Sequential substitutions in an 80-residue minibinder against the phosphohistidine phosphatase SixA

The target is the bacterial phosphohistidine phosphatase SixA.

Target sequence: MLLYLFRHGVAIDPADPECPPDAERPLTREGIEKTRLAARGLRKLGVKPDLILSSPLVRAIETAEIVARELGWAKEKIHRTAALEPDSDPAELLKELARLKKESVLCAGHAPHLDELIARAVGVRVAFTGLKKAGAACLEFASPASSRGVLLWLLPPKVLRQLEG

Starting binder sequence: GLLAFAEVPDPDGGRVIGALFFLKKYLENPPSLERVKRTLRIIAERLGVVRVKAPSGKVIEITPENVDEAFEEVVEELEQ

Predicted starting complex, target first:
């Protein structure tokens, strides 16, 4: 199984006086555009997920919708899971992925949860990555039932945005 | 595992942002090795050069013209 992890794009600042409740914070205009360009980079890399999972938070859903559109995926096929929420246990997402038996999955989520997920998936006790907003990582698992994988790449948003002209 | 750090030109004149690759584990899985090589080729073709820093501190430059030879050198650095 190929697992793509995508950190949501730039959302409205929590200190903004017009900021809605945290779960409802939308992407900024710049966040939308940079996420779109990063998603085009994923398309250039040949990223073709069988399933898109998202945290239910608005900024993650909006990110997943942008990524889905750029990859030619119907947004109605985006599935929401609480296991991608910022405070969720990474082990719960790994169990969910193992049950899905998909060949490739893209997950839209949050830091530090995604960095903790990477660490657990590769068998490291302490997170060692810093996935940026609208950045992505790719992990490979030997089988869908395996909770142990390898990190193939981690690409920051600046690199992703430059891959397709 | 081995961490490879890729360095590419930043069009804004800043420093290149690296990509992390765990290449040592890929020596036992040829399909994973080919995926990483293809990713590095695409980055090099678009951005001109990728610099891979091995754990020894050796820097290997990957260009569109040398990807096959340069990637073999990266694999050799992982094998020691």
């Amino acid at each position: 199984m190929l697992l793509y992890l995508f950190r949501h794009g730039v959302a409205i600042d929590p200190a903004d006086p017009e900021c809605p409740p945290d779960a409802e914070r939308p992407l900024t205009r710049e966040g939308i555009e940079k996420t779109r360009l990063a998603a085009r980079g994923l398309r250039k890399l040949g990223v073709k997920p069988d399933l898109i999972l998202s945290s239910p938070l608005v900024r993650a859903i909006e990110t997943a919708e942008i990524v889905a559109r750029e990859l030619g995926w119907a947004k109605e096929k985006i599935h929401r899971t609480a296991a991608l929420e910022p405070d969720s246990d990474p082990a719960e997402l790994l169990k969910e992925l193992a049950r899905l038996k998909k060949e490739s999955v893209l997950c839209a989520g949050h830091a530090p949860h995604l960095d903790e997920l990477i660490a657990r998936a590769v068998g490291v006790r302490v997170a060692f990555t810093g996935l940026k907003k609208a950045g992505a990582a790719c992990l490979e698992f030997a089988s869908p039932a395996s909770s142990r994988g390898v990190l193939l790449w981690l690409l920051p948003p600046k690199v992703l945005r430059q891959l397709e002209g | 595992g081995l961490l490879a750090f890729a360095e590419v030109p930043d069009p804004d004149g800043g420093r290149v942002i690296g990509a992390l690759f765990f290449l040592k584990k890929y020596l036992e899985n040829p399909p994973s090795l080919e995926r990483v090589k293809r990713t590095l080729r695409i980055i090099a073709e678009r951005l001109g050069v990728v610099r891979v820093k091995a754990p020894s501190g050796k820097v290997i430059e990957i260009t569109p013209e040398n990807v096959d030879e340069a990637f073999e050198e990266v694999v050799e650095e992982l094998e020691q």

The structures and binding effects described here are all model predictions, and experiments might show something different.

The first variant combined three substitutions in the starting binder: L20→Y and F22→M in its second strand, and R46→S in its second helix. L20 had made only slight contact with target L152, W153 and L154, F22 had packed against target F128, and R46 had lain along target L163. For the L20→Y, F22→M, R46→S variant, the predicted binding affinity declined greatly, and the starting binder remained the current lead. The model gave no reliable placement for the new side chains, so their contacts cannot be described. Serine is much shorter than arginine and may not have reached L163, but the three effects cannot be separated.

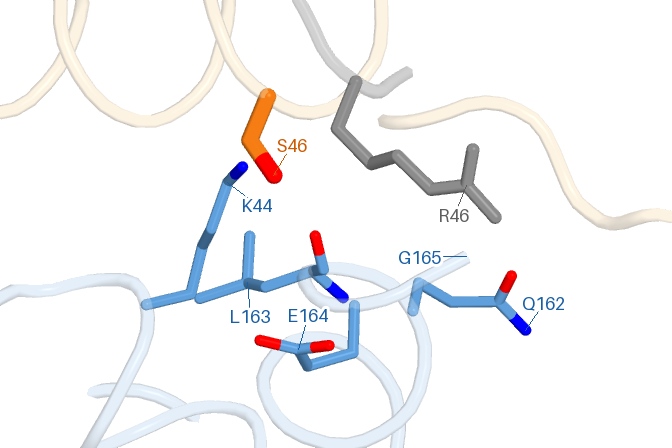
Close-up of binder R46→S, with the old side chain in gray, the new one in orange and target K44, Q162, L163, E164 and G165 in blue. Each close-up shows one of several predicted models, with close polar atoms joined by dashes; the text counts only contacts that most of the models share.

The next variant carried A19→L in strand 2 with T39→L and L47→S in helix 2. In the current lead, A19 lightly touched target L154 and L155, T39 packed against W153, and L47 packed against Q162. Judged against the current lead, the A19→L, T39→L, L47→S variant's predicted hold on the target was looser, and it was not carried forward. L39 reached target L45 as well as W153, and L19 paired with L154 through the backbone, but S47 had no steady contact and the neighboring I43 lost L155. Serine's small, polar side chain probably offered little to replace leucine's packing, though the substitutions were not tested apart.

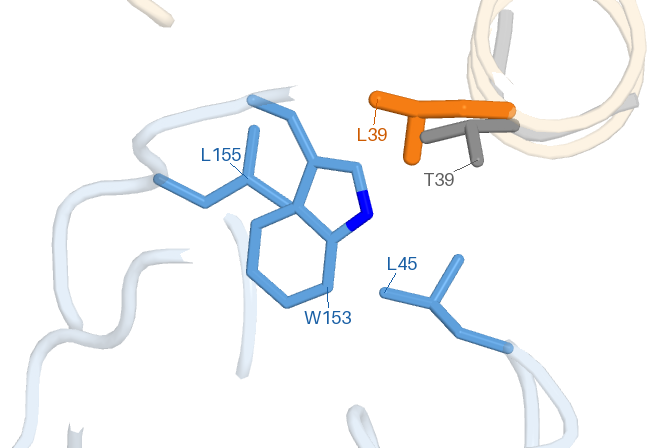
Close-up of binder T39→L with target L45, W153 and L155.

Another variant joined L3→M in strand 1, F22→I in strand 2 and I42→E in helix 2. L3 had no steady target contact, F22 packed against target F128, and I42 packed against target L45. Carrying L3→M, F22→I and I42→E, the binder was predicted to be a much weaker binder than the current lead, which stayed in place. No dependable pose emerged from which to read new contacts. A plausible contributor is E42, since a charged side chain is poorly suited to packing against a leucine.

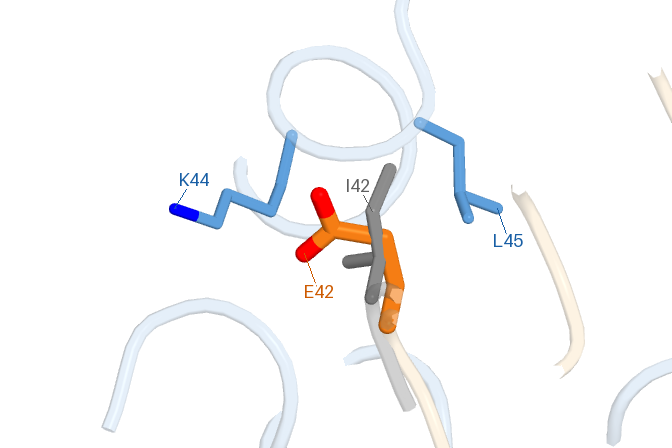
Close-up of binder I42→E with target K44 and L45.

Two helix 2 positions then changed together, I42→Q and L47→K. As before, I42 rested on target L45 and L47 on target Q162. On the matter of I42→Q with L47→K, predicted binding suffered badly, and the current lead was retained. The modelled complex was again too uncertain to assign contacts. Both substitutions replaced a nonpolar side chain with a polar or charged one, which may have weakened the packing along this helix, but the variant does not show which mattered more.

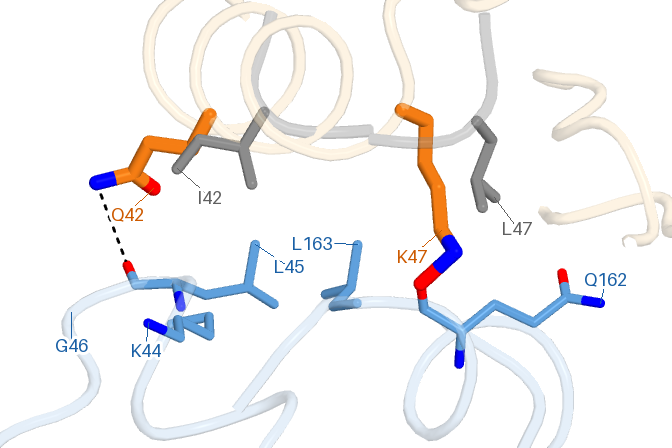
Close-up of binder I42→Q and L47→K with target K44, L45, G46, Q162 and L163.

The following variant paired Y26→I in helix 1 with P31→K at helix 2. Y26 packed against target V150 and L152, and its side chain hydrogen-bonded to the backbone of L151 and L152, whereas P31 had no steady target contact. Adding Y26→I and P31→K to the binder was predicted to make binding tighter, and both substitutions entered the current lead. I26 kept the packing on V150 and L152 without the hydrogen bonds, K31 still touched nothing steadily, and I17 gained contact with V159. Isoleucine's nonpolar side chain suits the valine and leucine beneath it, but the share owed to each substitution is unknown.

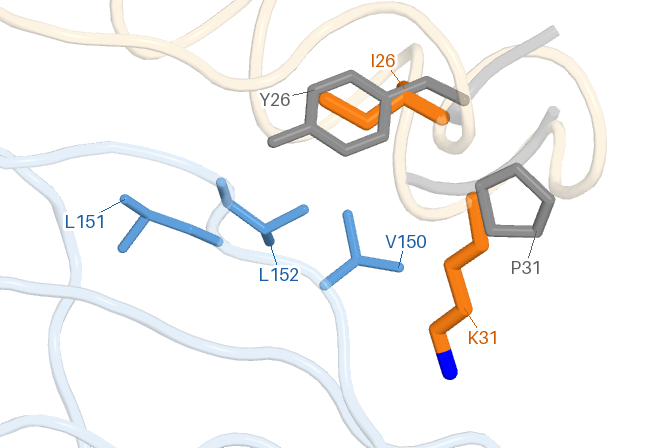
Close-up of binder Y26→I and P31→K with target V150, L151 and L152.

The next variant held F22→Y in strand 2 and I42→L in helix 2. In the current lead, F22 packed against target L151 and paired with it through the backbone, while I42 packed against target K44 and L45. For the F22→Y, I42→L variant, the predicted binding affinity declined, so neither substitution was kept. Y22 retained the backbone pairing but packed on V150 instead, and L42 added L163 to its former contacts. Elsewhere I17 lost K158 and V159, while V16, T39 and L47 gained contacts. This mixture of gains and losses does not clearly explain the decline.

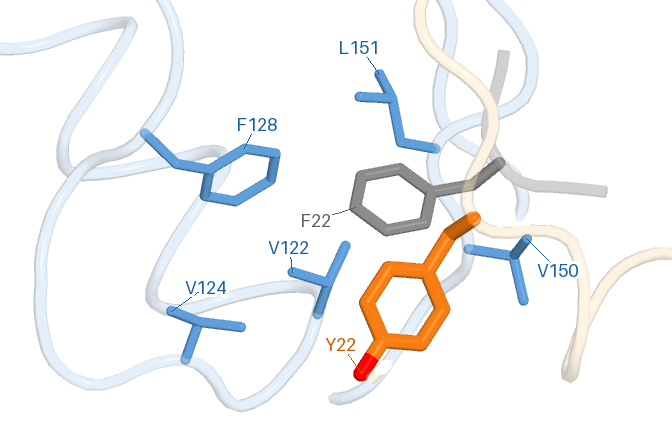
Close-up of binder F22→Y with target V122, V124, F128, V150 and L151.

Three substitutions followed together: D10→N in a loop, and I43→M and R46→Y in helix 2. D10 formed a salt bridge with target K158, I43 packed against L155, and R46 packed against L163 while its side chain hydrogen-bonded to the backbone of Q162. Judged against the current lead, the D10→N, I43→M, R46→Y variant's predicted hold on the target was far looser, and the lead was unchanged. N10 had no steady contact, M43 stayed on L155, and Y46 shifted to K44. Asparagine is uncharged and cannot replace the salt bridge, which may account for part of the loss, as may the contacts given up by R46.

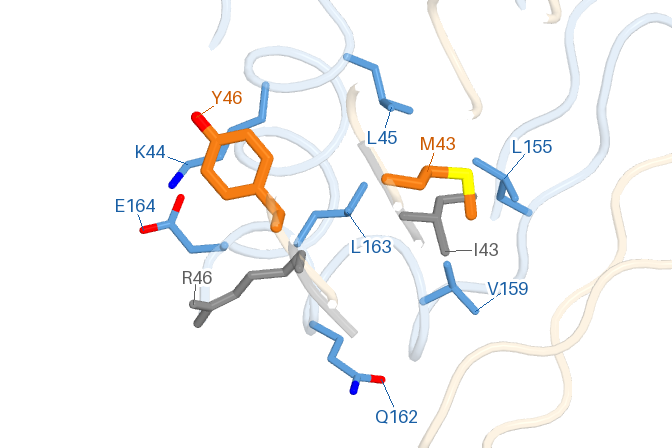
Close-up of binder R46→Y and I43→M with target K44, L45, L155, V159, Q162, L163 and E164.

A single substitution, V36→W, was then made in helix 2, where V36 packed against target L152. Carrying V36→W, the binder was predicted to be a weaker binder than the current lead, and valine was retained. Despite its greater size, W36 made only glancing contact with L152, and I17 lost its packing on K158 and V159. The bulky ring system was probably too large for the space valine had filled.

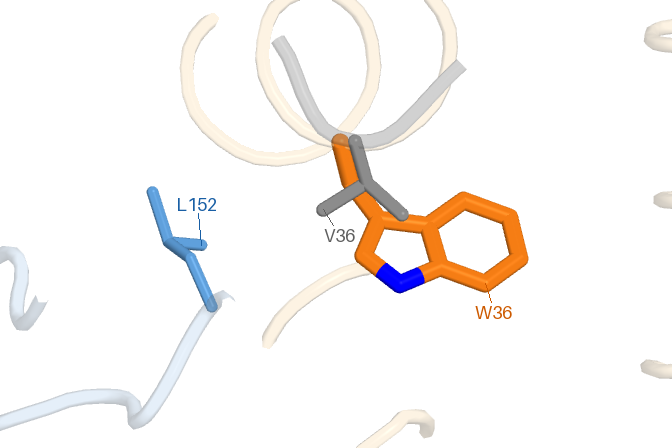
Close-up of binder V36→W with target L152.

Another single substitution, L47→F, was made further along helix 2, where L47 packed against target Q162. On the matter of L47→F, predicted binding improved, and F47 became part of the current lead. The phenylalanine packed against V159 as well as Q162, and neighboring R46 also came to rest on Q162. The larger aromatic side chain probably covered more of the target than leucine had.

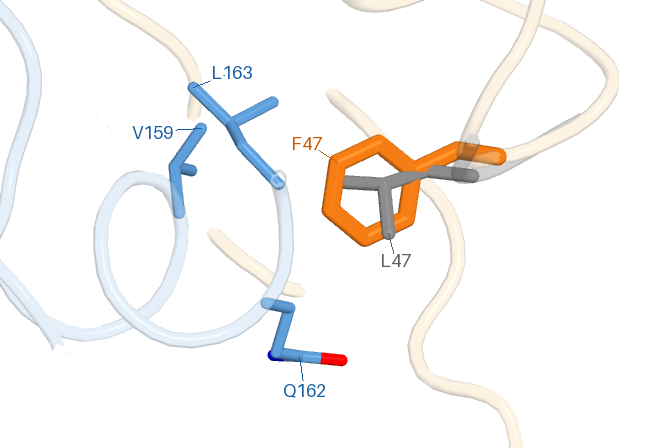
Close-up of binder L47→F with target V159, Q162 and L163.

In strand 2, F21→L was tested alone. F21 packed against target W153. Adding F21→L to the binder was predicted to make binding tighter, and L21 was carried forward. The contacts do not explain this result: L21 only grazed L152 and W153, and I26 lost its packing on L152.

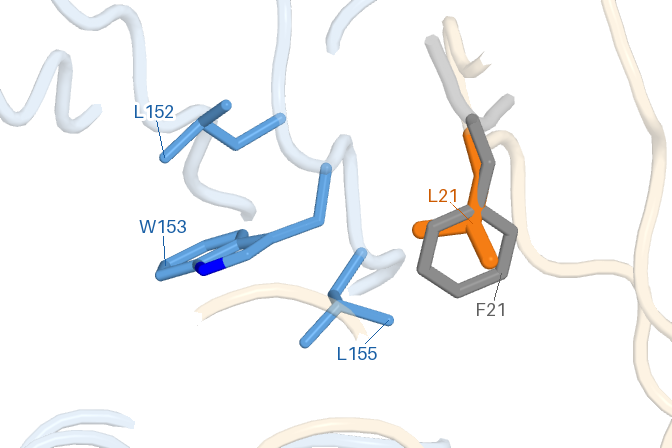
Close-up of binder F21→L with target L152, W153 and L155.

The next variant brought F22→Y in strand 2 together with K25→R in helix 1. F22 now made slight contact with target L151 and L152, and K25 packed against V150. For the F22→Y, K25→R variant, the predicted binding affinity declined, leaving the current lead as it was. Y22 packed against F128 and L151, R25 stayed on V150, and L20 gained T129, so contacts were added rather than lost. One possible cost is the tyrosine's polar hydroxyl group in largely nonpolar surroundings, but the pair was not separated.

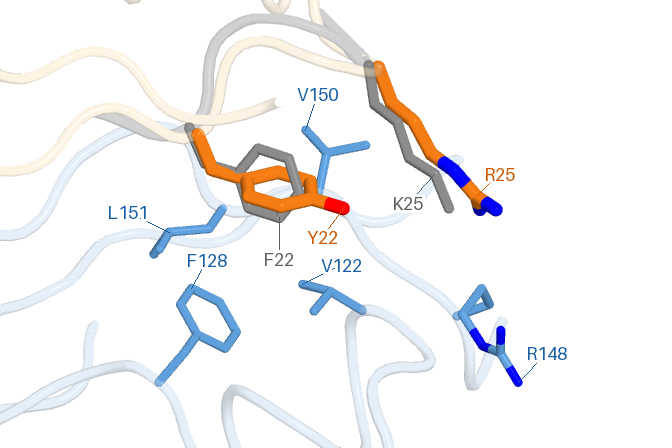
Close-up of binder F22→Y and K25→R with target V122, F128, R148, V150 and L151.

A further variant combined F22→L in strand 2 with S32→P and R38→D in helix 2. F22 lightly touched target L151 and L152, S32 hydrogen-bonded to E140, and the side chain of R38 hydrogen-bonded to the backbone of L45. Judged against the current lead, the F22→L, S32→P, R38→D variant's predicted hold on the target was looser, and none of the three was adopted. L22 packed against V122 and L151 and paired with L151 through the backbone, but P32 only brushed E140 and L152, and D38 had no steady contact. The lost polar contacts at positions 32 and 38 may have outweighed the gain at 22; proline's side chain has no hydrogen-bonding group to replace serine's.

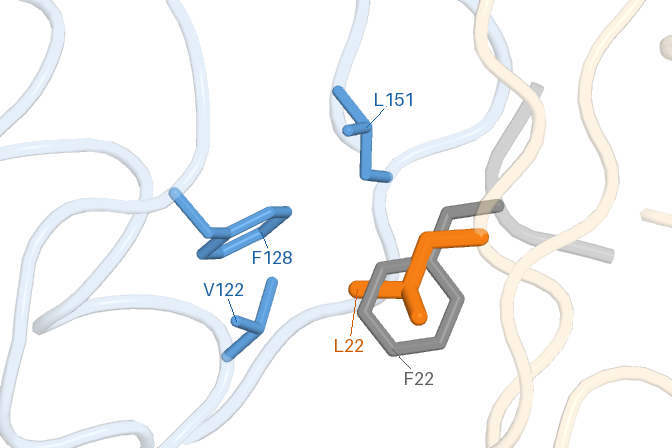
Close-up of binder F22→L with target V122, F128 and L151.

At the start of the chain, G1→M was tested alone. G1 lay in a loop and had no steady target contact. Carrying G1→M, the binder was predicted to be no different a binder from the current lead, and G1 was kept. M1 did pack against target V124 and F128, as a flexible nonpolar side chain can, but R38 lost its hydrogen bond to the backbone of L45. The gain and the loss may have offset each other.

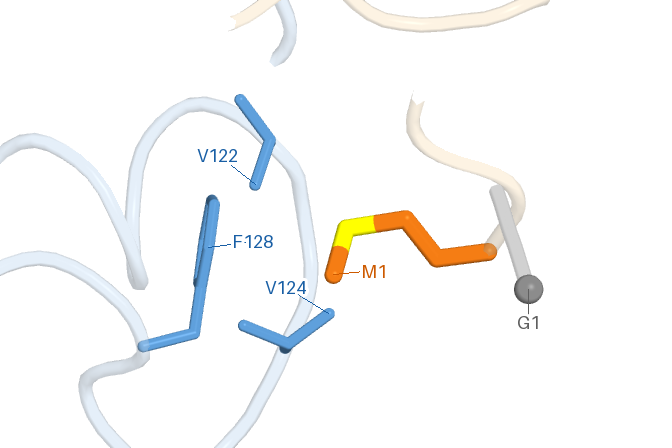
Close-up of binder G1→M, the old binder laid onto the new pose, with target V122, V124 and F128.

The next variant paired I17→H in strand 2 with R35→M in helix 2. I17 packed against target K158 and V159, while R35 packed against L2 and L152 and formed a salt bridge with E140. On the matter of I17→H with R35→M, predicted binding suffered, and the current lead stood. H17 had no steady contact, and I43 lost L155. M35 kept its packing on L2 and L152, but methionine has no charge with which to hold E140, so losing the salt bridge probably contributed.

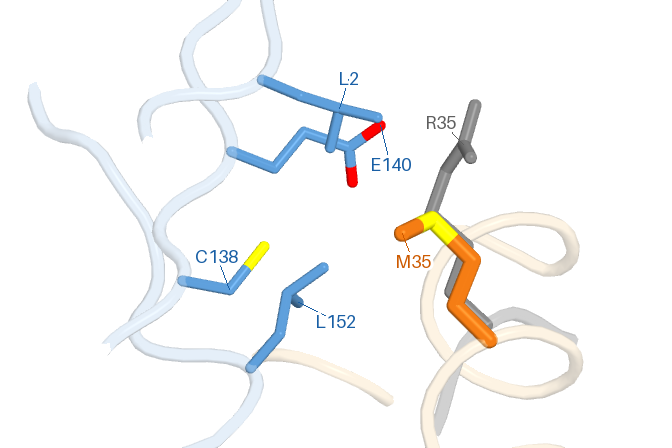
Close-up of binder R35→M with target L2, C138, E140 and L152.

Three substitutions were then combined: E7→T in strand 1, P11→L in a loop and I43→L in helix 2. E7 had no steady target contact, P11 packed against Q162, and I43 packed against L155. Adding E7→T, P11→L and I43→L to the binder was predicted to make binding tighter, and all three joined the current lead. L11 stayed on Q162 and also hydrogen-bonded to it through its own backbone; D10 and D12 gained hydrogen bonds to the same residue. L43 moved to L163, which F47 now touched too, while T7 remained without contact. The added polar contacts around Q162 and nonpolar packing on L163 may both have helped, but the individual contributions are unresolved.

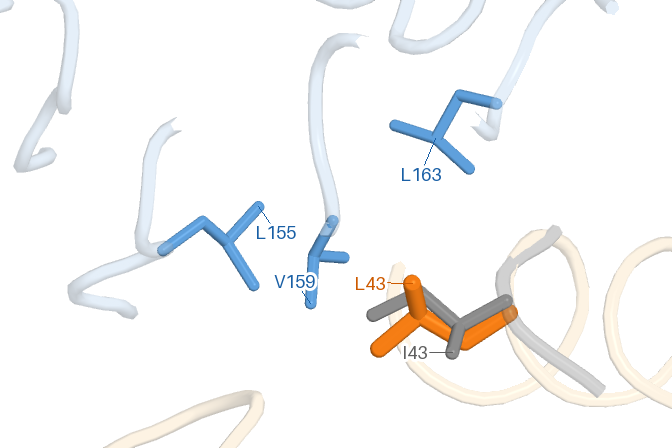
Close-up of binder I43→L with target L155, V159 and L163.

In the loop after strand 2, L23→D was tested alone. L23 packed against target V122, V150 and L151, and paired with L151 through the backbone. For the L23→D variant, the predicted binding affinity held steady, and L23 remained in the current lead. D23 kept the backbone pairing and the contact with V150 but gave up packing on V122 and L151. Leucine's additional nonpolar contacts therefore appeared to be dispensable here.

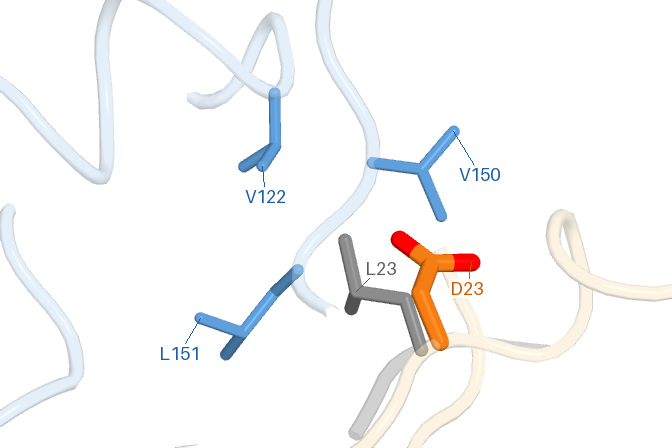
Close-up of binder L23→D with target V122, V150 and L151.

Position 21 in strand 2 was revisited with L21→E alone. L21 now packed against target F128 and L151, and paired with L154 through the backbone. Judged against the current lead, the L21→E variant's predicted hold on the target was far looser, and leucine was retained. E21 barely met L151, the pairing with L154 disappeared, and contacts were also lost at L3, D10 and L11. A negative charge is poorly matched to this nonpolar part of the target, which probably explains much of the loss.

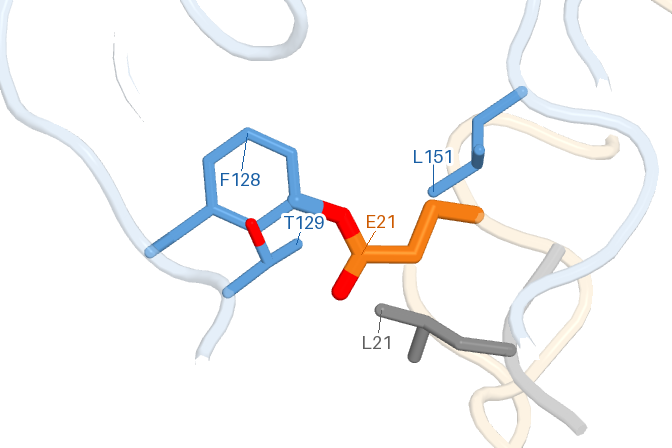
Close-up of binder L21→E, the old binder laid onto the new pose, with target F128, T129 and L151.

Another variant combined G1→M, L21→F and L23→D. In the current lead, G1 had no steady contact; L21 packed against target F128 and L151 and paired with L154; and L23 packed against V122, V150 and L151 and paired with L151. Carrying G1→M, L21→F and L23→D, the binder was predicted to be a stronger binder than the current lead, and it took that place. M1 packed against V122, V124 and F128, F21 against W153 and L155, and D23 kept V150 and its backbone pairing. F22 also gained a backbone pairing with L152, while L20 lost its packing on W153 and L155. The broad nonpolar contacts of M1 and F21 may have contributed, but L21→F was not tested alone against this lead.

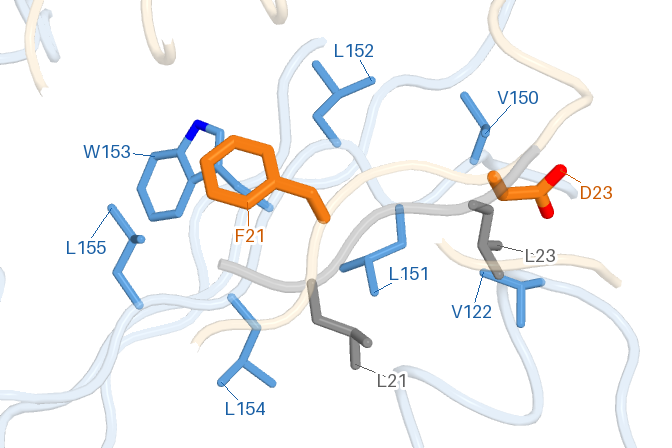
Close-up of binder L21→F and L23→D with target V122, V150, L151, L152, W153, L154 and L155.

This variant was the best design overall, and was predicted to bind far better than the starting binder. It differed from the start at positions 1, 7, 11, 23, 26, 31, 43 and 47; position 21 had returned to phenylalanine.

Final binder sequence: MLLAFATVPDLDGGRVIGALFFDKKILENPKSLERVKRTLRILAERFGVVRVKAPSGKVIEITPENVDEAFEEVVEELEQ

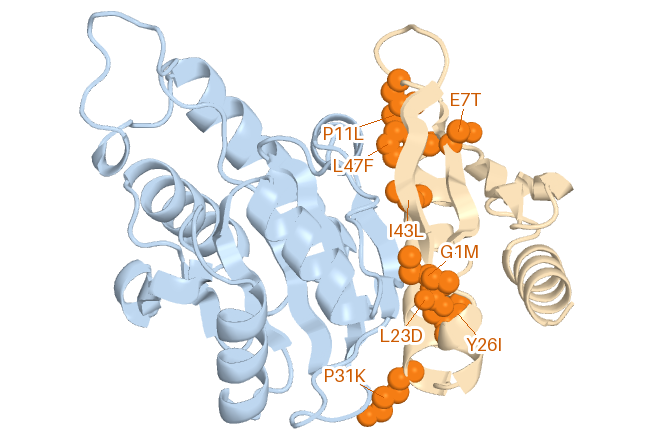
The whole final complex, with the target in pale blue, the binder in pale orange and the side chains that differ from the start as orange spheres.

Taken together, the predictions favor a binder that covers the nonpolar surface of SixA and places a few polar and charged groups at its edges. In helix 2, position 36 favors a compact valine against L152, since tryptophan alone was unfavorable, and position 47 favors phenylalanine against V159, Q162 and L163. Isoleucine at 42, against L45, is the safest choice; glutamate, glutamine and leucine there all appeared in weaker variants, though always with other changes. Leucine at 43 and isoleucine at 26 came with improved variants but were not isolated. Position 21 needs a nonpolar side chain and should not carry glutamate; leucine and phenylalanine were each favored in different backgrounds. Phenylalanine at 22 was never bettered, although its replacements were always tested in combination. Position 23 tolerates aspartate, and methionine at 1 offers nonpolar contact with V122, V124 and F128 without having shown a benefit alone. Among the polar positions, it seems prudent to keep D10 for K158, R35 and S32 for E140, and R46 for L163 and the backbone of Q162, because variants that replaced them were weaker, though never through those changes alone. The main things to avoid are charge in the nonpolar center, excess bulk at 36, and the loss of these polar partners.